Researcher: What surface of the target does this binder cover?

Modeller: It covers a helical face of an Hpt domain protein from Micrococcaceae. The face has an acidic patch at one end, hydrophobic side chains and serines in the middle, and arginines beside aspartates at the other end.

Researcher: The target sequence is: MRTLGKLCEELGPDSVDEYILMFKSLWPSRVARLRDALSSNDRDMGEDAALSLRSSATMAGAYELAGLALQLQQAFREGTVGARTELVRSIEYSGKMVLRVLETPGFTERALRTYRESVSA

The starting design, a minibinder of 93 residues, is: PSEKVEEFIKLTEEAAKEPDADKMELKMAKALGLVRDFNEEELEQALAVAERLKAETAERVERGEKANSPEELAAMEVMEERVKKVLEEKKQQ

Here is the predicted structure of the unmutated complex.
Amino acid sequence: MRTLGKLCEELGPDSVDEYILMFKSLWPSRVARLRDALSSNDRDMGEDAALSLRSSATMAGAYELAGLALQLQQAFREGTVGARTELVRSIEYSGKMVLRVLETPGFTERALRTYRESVSA
Amino acid sequence: PSEKVEEFIKLTEEAAKEPDADKMELKMAKALGLVRDFNEEELEQALAVAERLKAETAERVERGEKANSPEELAAMEVMEERVKKVLEEKKQQ
């Protein structure tokens, strides 16, 4: 992911590796909060959780996940109940795919190389 | 405390106050990047800071106060667990 390659350049690979571990470790909590917002029909909690997920996913360069989070945030804000459950399911699937990519051996080295090549062109 | 422990403390305290989840997570990630190079004494100091911040965050949530960011408590728990793990690994060397 190109965004994380820029972070590797700016912060060093150890810090980005810790970011990836934190993203992975926070993922169950993020899913739990979205599910809790669904079950409690708490619009403020749901909107906050979705906005937070969108921000974190954008930082990680996970743009499909970020787009789903934006849709969910809008569904909570507008009170659109029918879309929320399916969006949370889509978010869970997309997040699993992101985690597989982030856990791939050599990911940060390749992300840094890809970023450097992109700014050289 | 060493200069790196002081920077860890500063980053974690700033993260605990950060309303933007992505910025909070970056500050914590930067702090944890420092921890990889800490000796056992420095790791014990970092753990004490992480434990204090987690307890302060949990107390605010228990009182019904809105967290500075939605993932703040979970992130403090992750930080504490990560520092503990690094400390345990250091002790086995």

How do they meet?

Modeller: Mainly through the binder's second and fourth helices. All structures and binding effects here are computed, and it would take experiments to confirm them. Each mutant is compared with the working design, meaning the best one so far.

Researcher: What does D22E do in the second helix?

Modeller: D22E is predicted to bind worse and is dropped. Both aspartate and glutamate hydrogen-bond to target Ser55 and rest against Ser55 and Met59, so the contacts don't explain the loss. The longer side chain may be harder to accommodate.

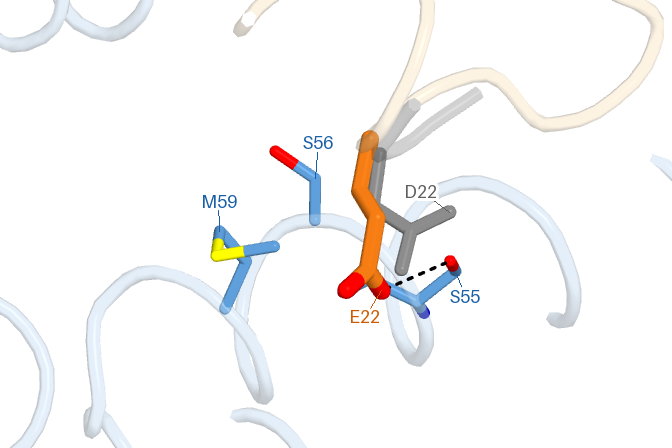
D22E, with the old side chain in gray, the new one in orange, and target Ser55, Ser56 and Met59 in blue. The close-ups each come from a single predicted structure, whose polar contacts are dashed; the text goes by what most predictions agree on, which may be fewer bonds.

Researcher: And G64L, in a loop?

Modeller: G64L scores far below the working design. Neither residue has a steady contact with the target, but binder Glu25 loses touch with target Tyr19 and its hydrogen bond to Ser56. Glycine may allow a backbone turn that leucine strains, disturbing the interface indirectly.

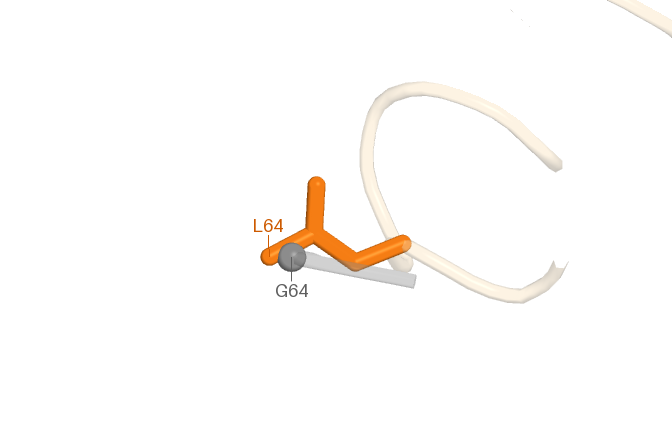
G64L, with no target residue near enough to draw.

Researcher: What about R36W in the second helix?

Modeller: R36W reduces predicted binding. Arginine forms salt bridges with target Asp14 and Glu18. Tryptophan lies against both and hydrogen-bonds to Glu18, but a neutral ring probably suits this acidic patch less well than a positive charge.

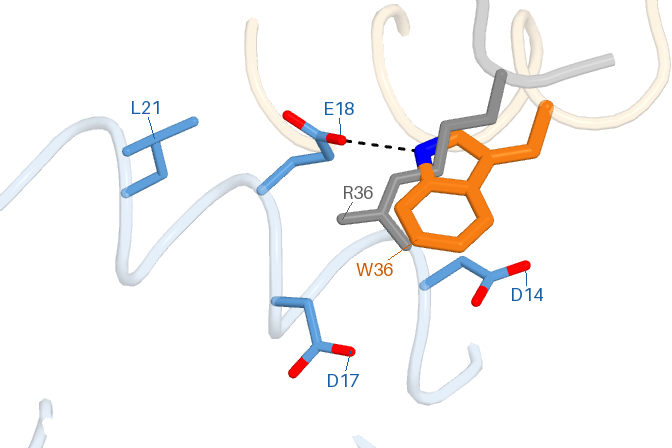
R36W beside target Asp14, Asp17, Glu18 and Leu21.

Researcher: How does R82L fare in the fourth helix?

Modeller: The predicted effect of R82L is strongly negative. It trades a salt bridge with target Glu18 for hydrophobic contact with Leu21, and binder Arg36 loses its bridge to target Asp14. The new packing apparently cannot replace those charge pairs.

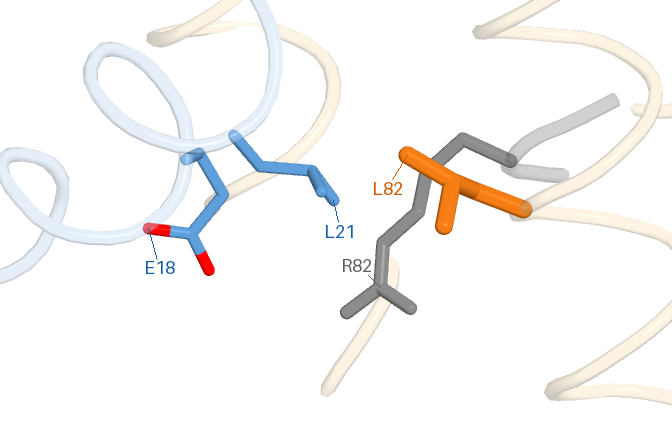
R82L with target Glu18 and Leu21.

Researcher: What happens with A29Y in the second helix?

Modeller: A29Y is predicted to be very harmful. Alanine nestles against target Glu18 and Tyr19, where a large ring probably has no room. The mutant cannot be placed reliably on the target, so its contacts are unknown.

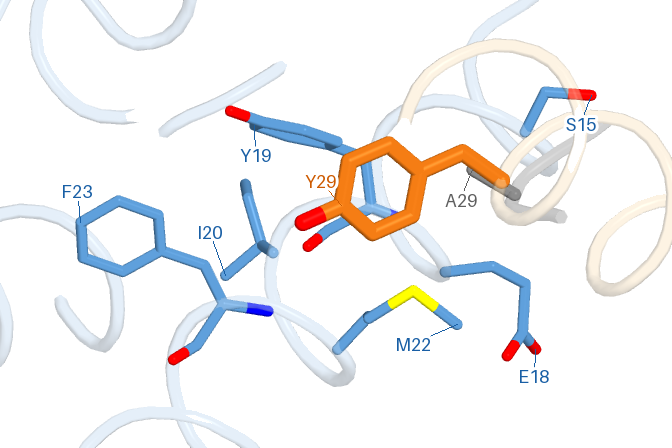
A29Y laid onto the earlier design's pose, near target Ser15, Glu18, Tyr19 and Met22.

Researcher: And P70R in the fourth helix?

Modeller: P70R is predicted to bind better, and this mutant becomes the working design. Arginine keeps proline's contact with target Arg33 and adds a salt bridge to Asp36, a plausible source of the gain. Elsewhere, binder Glu25 gains a hydrogen bond to target Tyr19, while binder Arg36 loses its bridge to target Asp14.

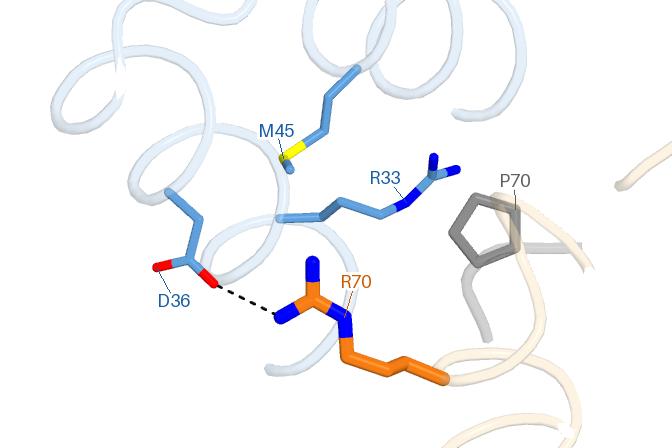
P70R with target Arg33, Asp36 and Met45, the old binder laid onto the new pose.

Researcher: What does A21I do in the second helix?

Modeller: A21I scores far below the new working design. Alanine sits against target Ser52, whereas isoleucine only grazes Ser52 and Arg30. Its branched bulk may keep the helix from settling closely.

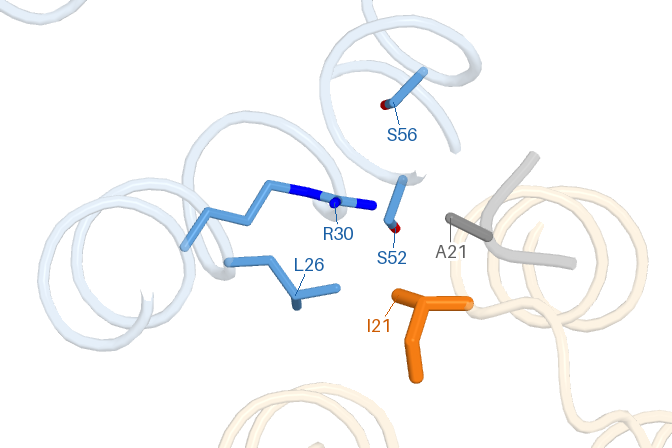
A21I among target Leu26, Arg30, Ser52 and Ser56.

Researcher: How about A29H?

Modeller: Predicted binding is greatly reduced by A29H. In the working design, alanine touches target Leu11, Glu18 and Tyr19. Histidine, like tyrosine, yields no trustworthy arrangement of the complex, which again suggests too little space for a ring.

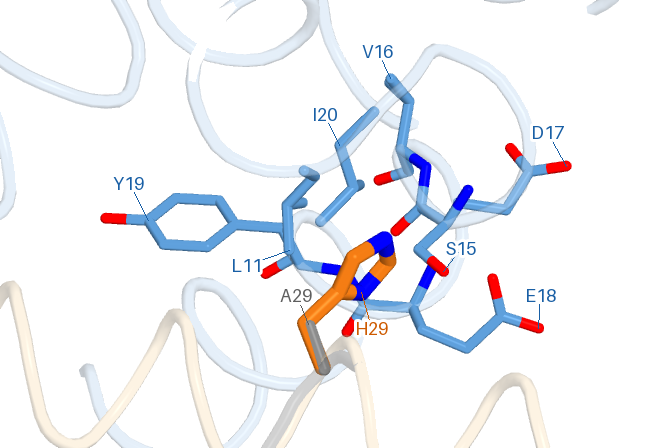
A29H laid onto the earlier design's pose, near target Leu11, Ser15, Glu18 and Tyr19.

Researcher: What about A67K, in a loop?

Modeller: A67K is predicted to be harmless but no real help, so alanine stays. Both residues touch target Asp48. The backbone hydrogen bond to target Arg33 disappears, while binder Asn68 gains hydrogen bonds to target Arg33 and Ser52, so the changes may cancel.

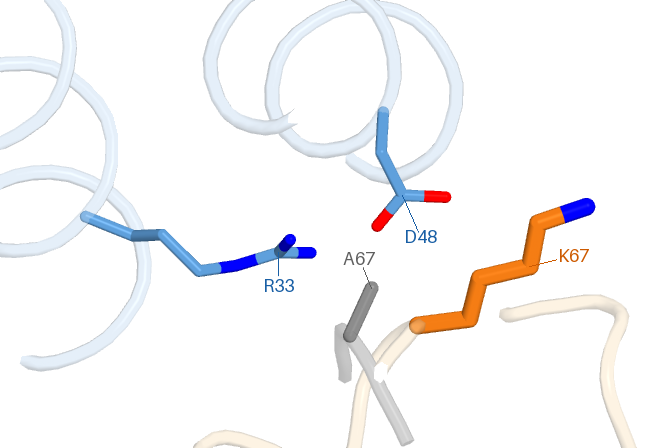
A67K with target Arg33 and Asp48.

Researcher: And V78L in the fourth helix?

Modeller: V78L is predicted to bind worse. Valine rests on target Leu21 and Met22, and leucine reaches Ser25 as well. However, binder Glu25 loses its hydrogen bond to target Tyr19, and binder Leu26 parts from target Glu10 and Tyr19. Extra bulk here may unsettle the second helix.

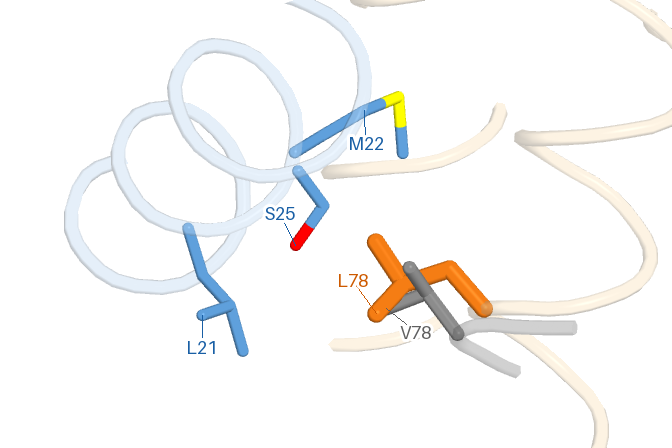
V78L beside target Leu21, Met22 and Ser25.

Researcher: What does G33K do in the second helix?

Modeller: G33K improves predicted binding and joins P70R in the working design. Glycine only skims target Ser15 and Glu18, while lysine lies along Asp14 and Ser15. Binder Arg36 also regains its salt bridge to target Asp14. A long, positive side chain plausibly suits this acidic patch, though the lysine shows no salt bridge itself.

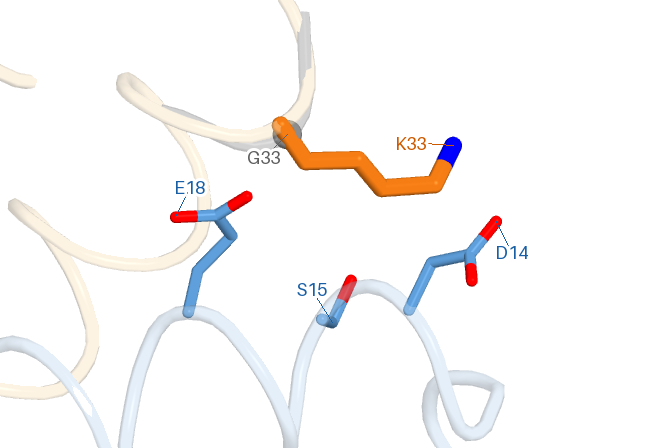
G33K with target Asp14, Ser15 and Glu18.

Researcher: How does A21Y fare?

Modeller: A21Y has a strongly negative predicted effect. Tyrosine keeps the contact with target Ser52 and adds a hydrogen bond to Asp48. But binder Asp22 loses its hydrogen bond to target Ser55, and binder Glu25 and Lys33 lose contact with target Met22 and Ser15, respectively. Fitting the ring seems to cost contacts along the helix.

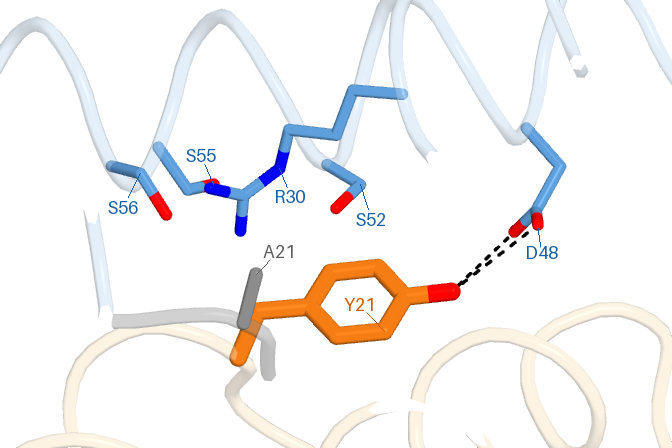
A21Y among target Arg30, Asp48, Ser52, Ser55 and Ser56.

Researcher: And R82N?

Modeller: R82N scores below the working design. Asparagine touches target Met22 in place of arginine's salt bridge to Glu18, and binder Arg36 separates from target Asp14. Polarity without a positive charge appears insufficient here.

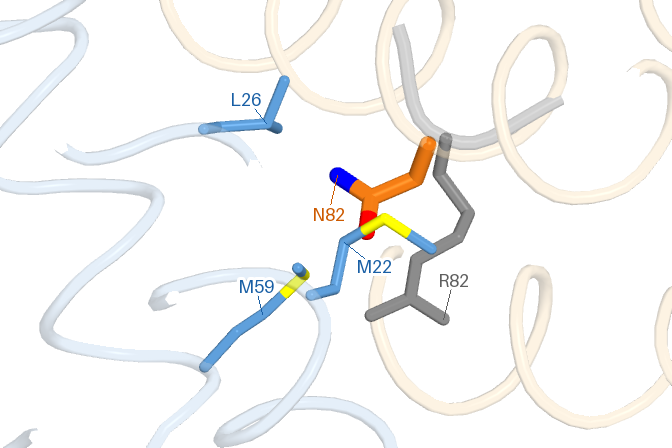
R82N with target Met22, Leu26 and Met59, the old binder laid onto the new pose.

Researcher: What about E71A in the fourth helix?

Modeller: E71A is predicted to bind much worse. Glutamate lies against target Ser29, Arg30 and Arg33, forming a salt bridge with Arg33. Alanine holds no lasting contact and the binder shifts, suggesting that the glutamate anchors this end.

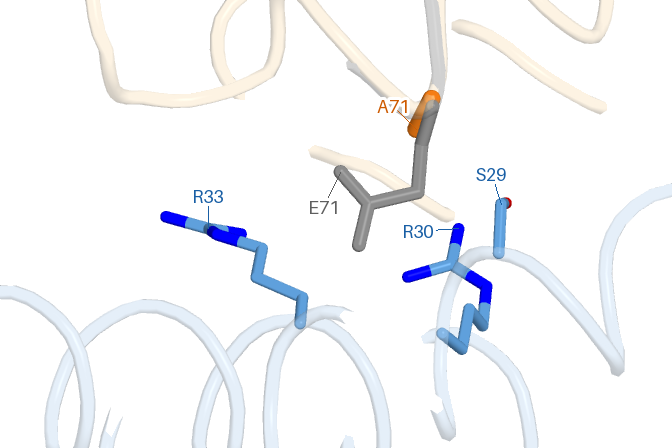
E71A beside target Ser29, Arg30 and Arg33.

Researcher: What happens with R70W?

Modeller: R70W is predicted to be harmful, so arginine stays. Tryptophan spreads over target Ser29, Arg30, Arg33 and Ala49, but gives up the salt bridge to Asp36. Binder Glu71 also loses its bridge to target Arg33. Charge pairing seems more valuable here than broader coverage.

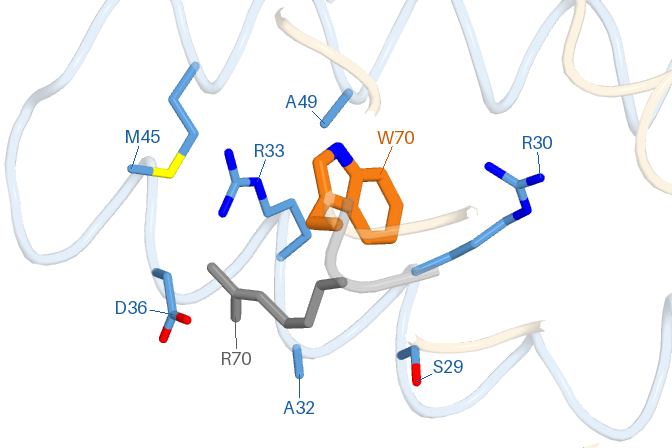
R70W among target Ser29, Arg30, Arg33, Asp36 and Ala49.

Researcher: And D22G?

Modeller: D22G leaves predicted binding about unchanged and is not kept. Glycine lacks aspartate's hydrogen bond to target Ser55 and only brushes that area, while binder Ala21 and Leu26 gain contact with target Ser56 and Tyr19, respectively. Together with D22E, this suggests that the position tolerates losing its side chain better than lengthening it.

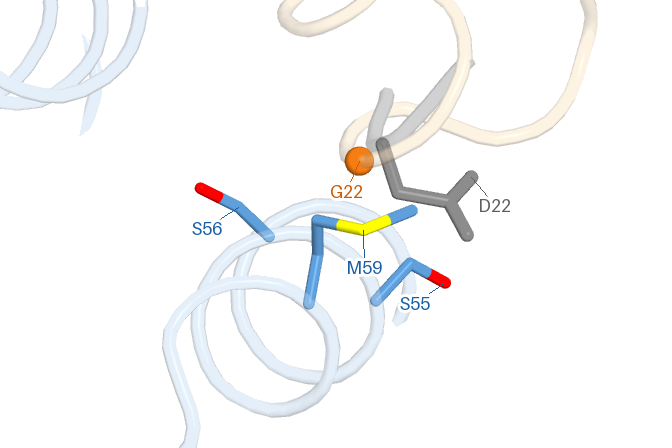
D22G with target Ser55, Ser56 and Met59.

Researcher: What does A21I do now that the binder carries Lys33?

Modeller: A21I again scores far below the working design. Isoleucine leans on target Arg30 instead of Ser52, and new contacts elsewhere don't rescue it. As with tyrosine, crowding is the likely reason.

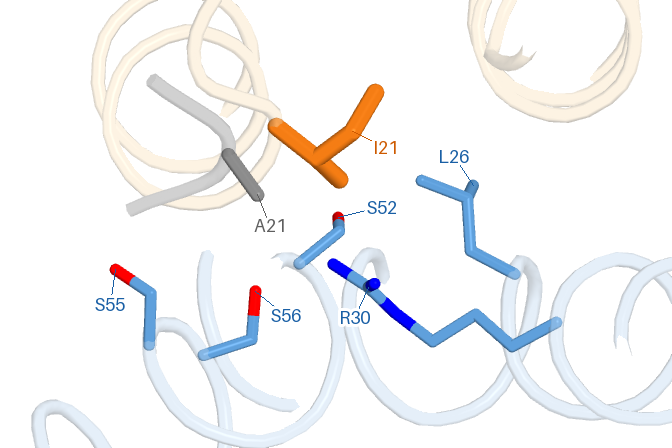
A21I near target Leu26, Arg30, Ser52, Ser55 and Ser56.

Researcher: How about R82D?

Modeller: R82D sharply reduces predicted binding. The salt bridge to target Glu18 is gone, and the binder adopts a different pose, with aspartate against target Met22. Repulsion from Glu18 may contribute, although the neutral replacements suggest that losing arginine is costly in itself.

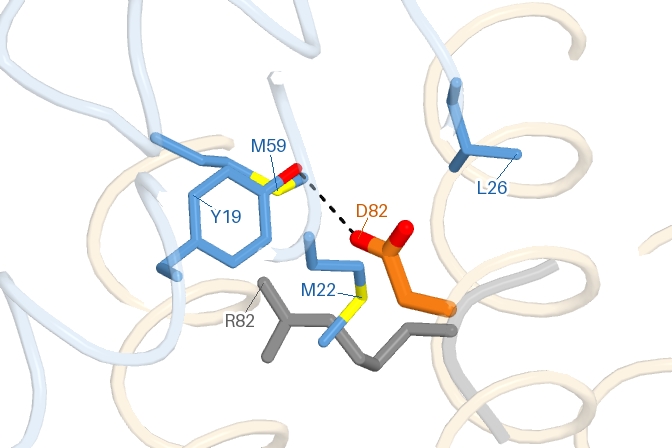
R82D with target Tyr19, Met22, Leu26 and Met59, the old binder laid onto the new pose.

Researcher: And E25K in the second helix?

Modeller: E25K is predicted to be very harmful. Lysine preserves glutamate's contacts with target Tyr19, Met22 and Leu26 and its hydrogen bond to Ser56. However, the salt bridge to target Arg30 becomes a close approach of positive charges, which probably drives the loss. Binder Arg70 also loses its bridge to target Asp36.

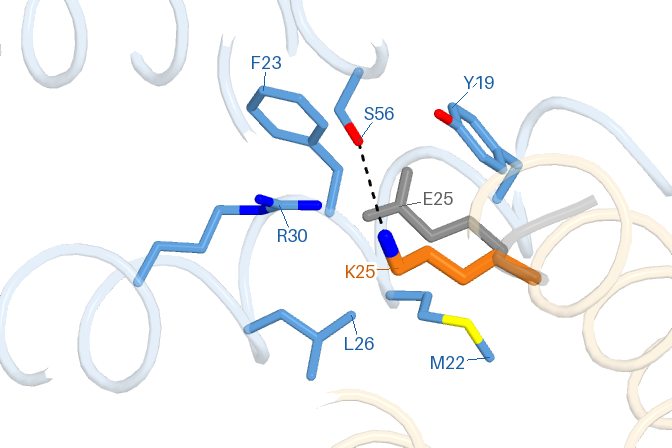
E25K among target Tyr19, Met22, Leu26, Arg30 and Ser56.

Researcher: Which design comes out best overall?

Modeller: The one carrying P70R and G33K. It is predicted to bind far better than the start, and its interface is modelled with confidence.

Its sequence is: PSEKVEEFIKLTEEAAKEPDADKMELKMAKALKLVRDFNEEELEQALAVAERLKAETAERVERGEKANSREELAAMEVMEERVKKVLEEKKQQ

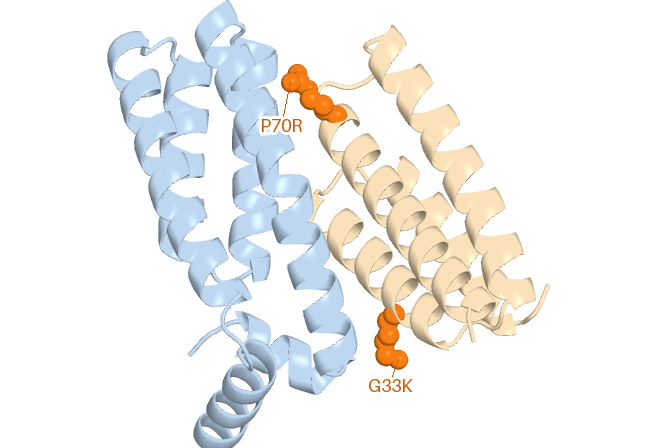
The whole final complex, with the target in pale blue, the binder in pale orange, and the side chains changed by P70R and G33K as orange spheres.

Researcher: What does this target want from a binder?

Modeller: The predictions favor matching charges across the face. At the acidic end, they favor long, positive binder side chains: Arg36 pairing with target Asp14 and Glu18, Arg82 pairing with target Glu18, and Lys33 lying along target Asp14 and Ser15. Toward the other end, they favor binder Glu25 and Glu71 opposite target Arg30 and Arg33, with binder Arg70 reaching target Asp36.

Between the ends, they favor a close fit from small binder residues, with alanine at 21 and 29, valine over leucine at 78, and aspartate or glycine over glutamate at 22. They also prefer glycine to leucine at loop position 64, away from the contact surface. The things to avoid are bulk at the snug positions, reversed charges, and trading a salt bridge for a hydrophobic side chain, which lowers predicted binding even when the newcomer touches more of the target.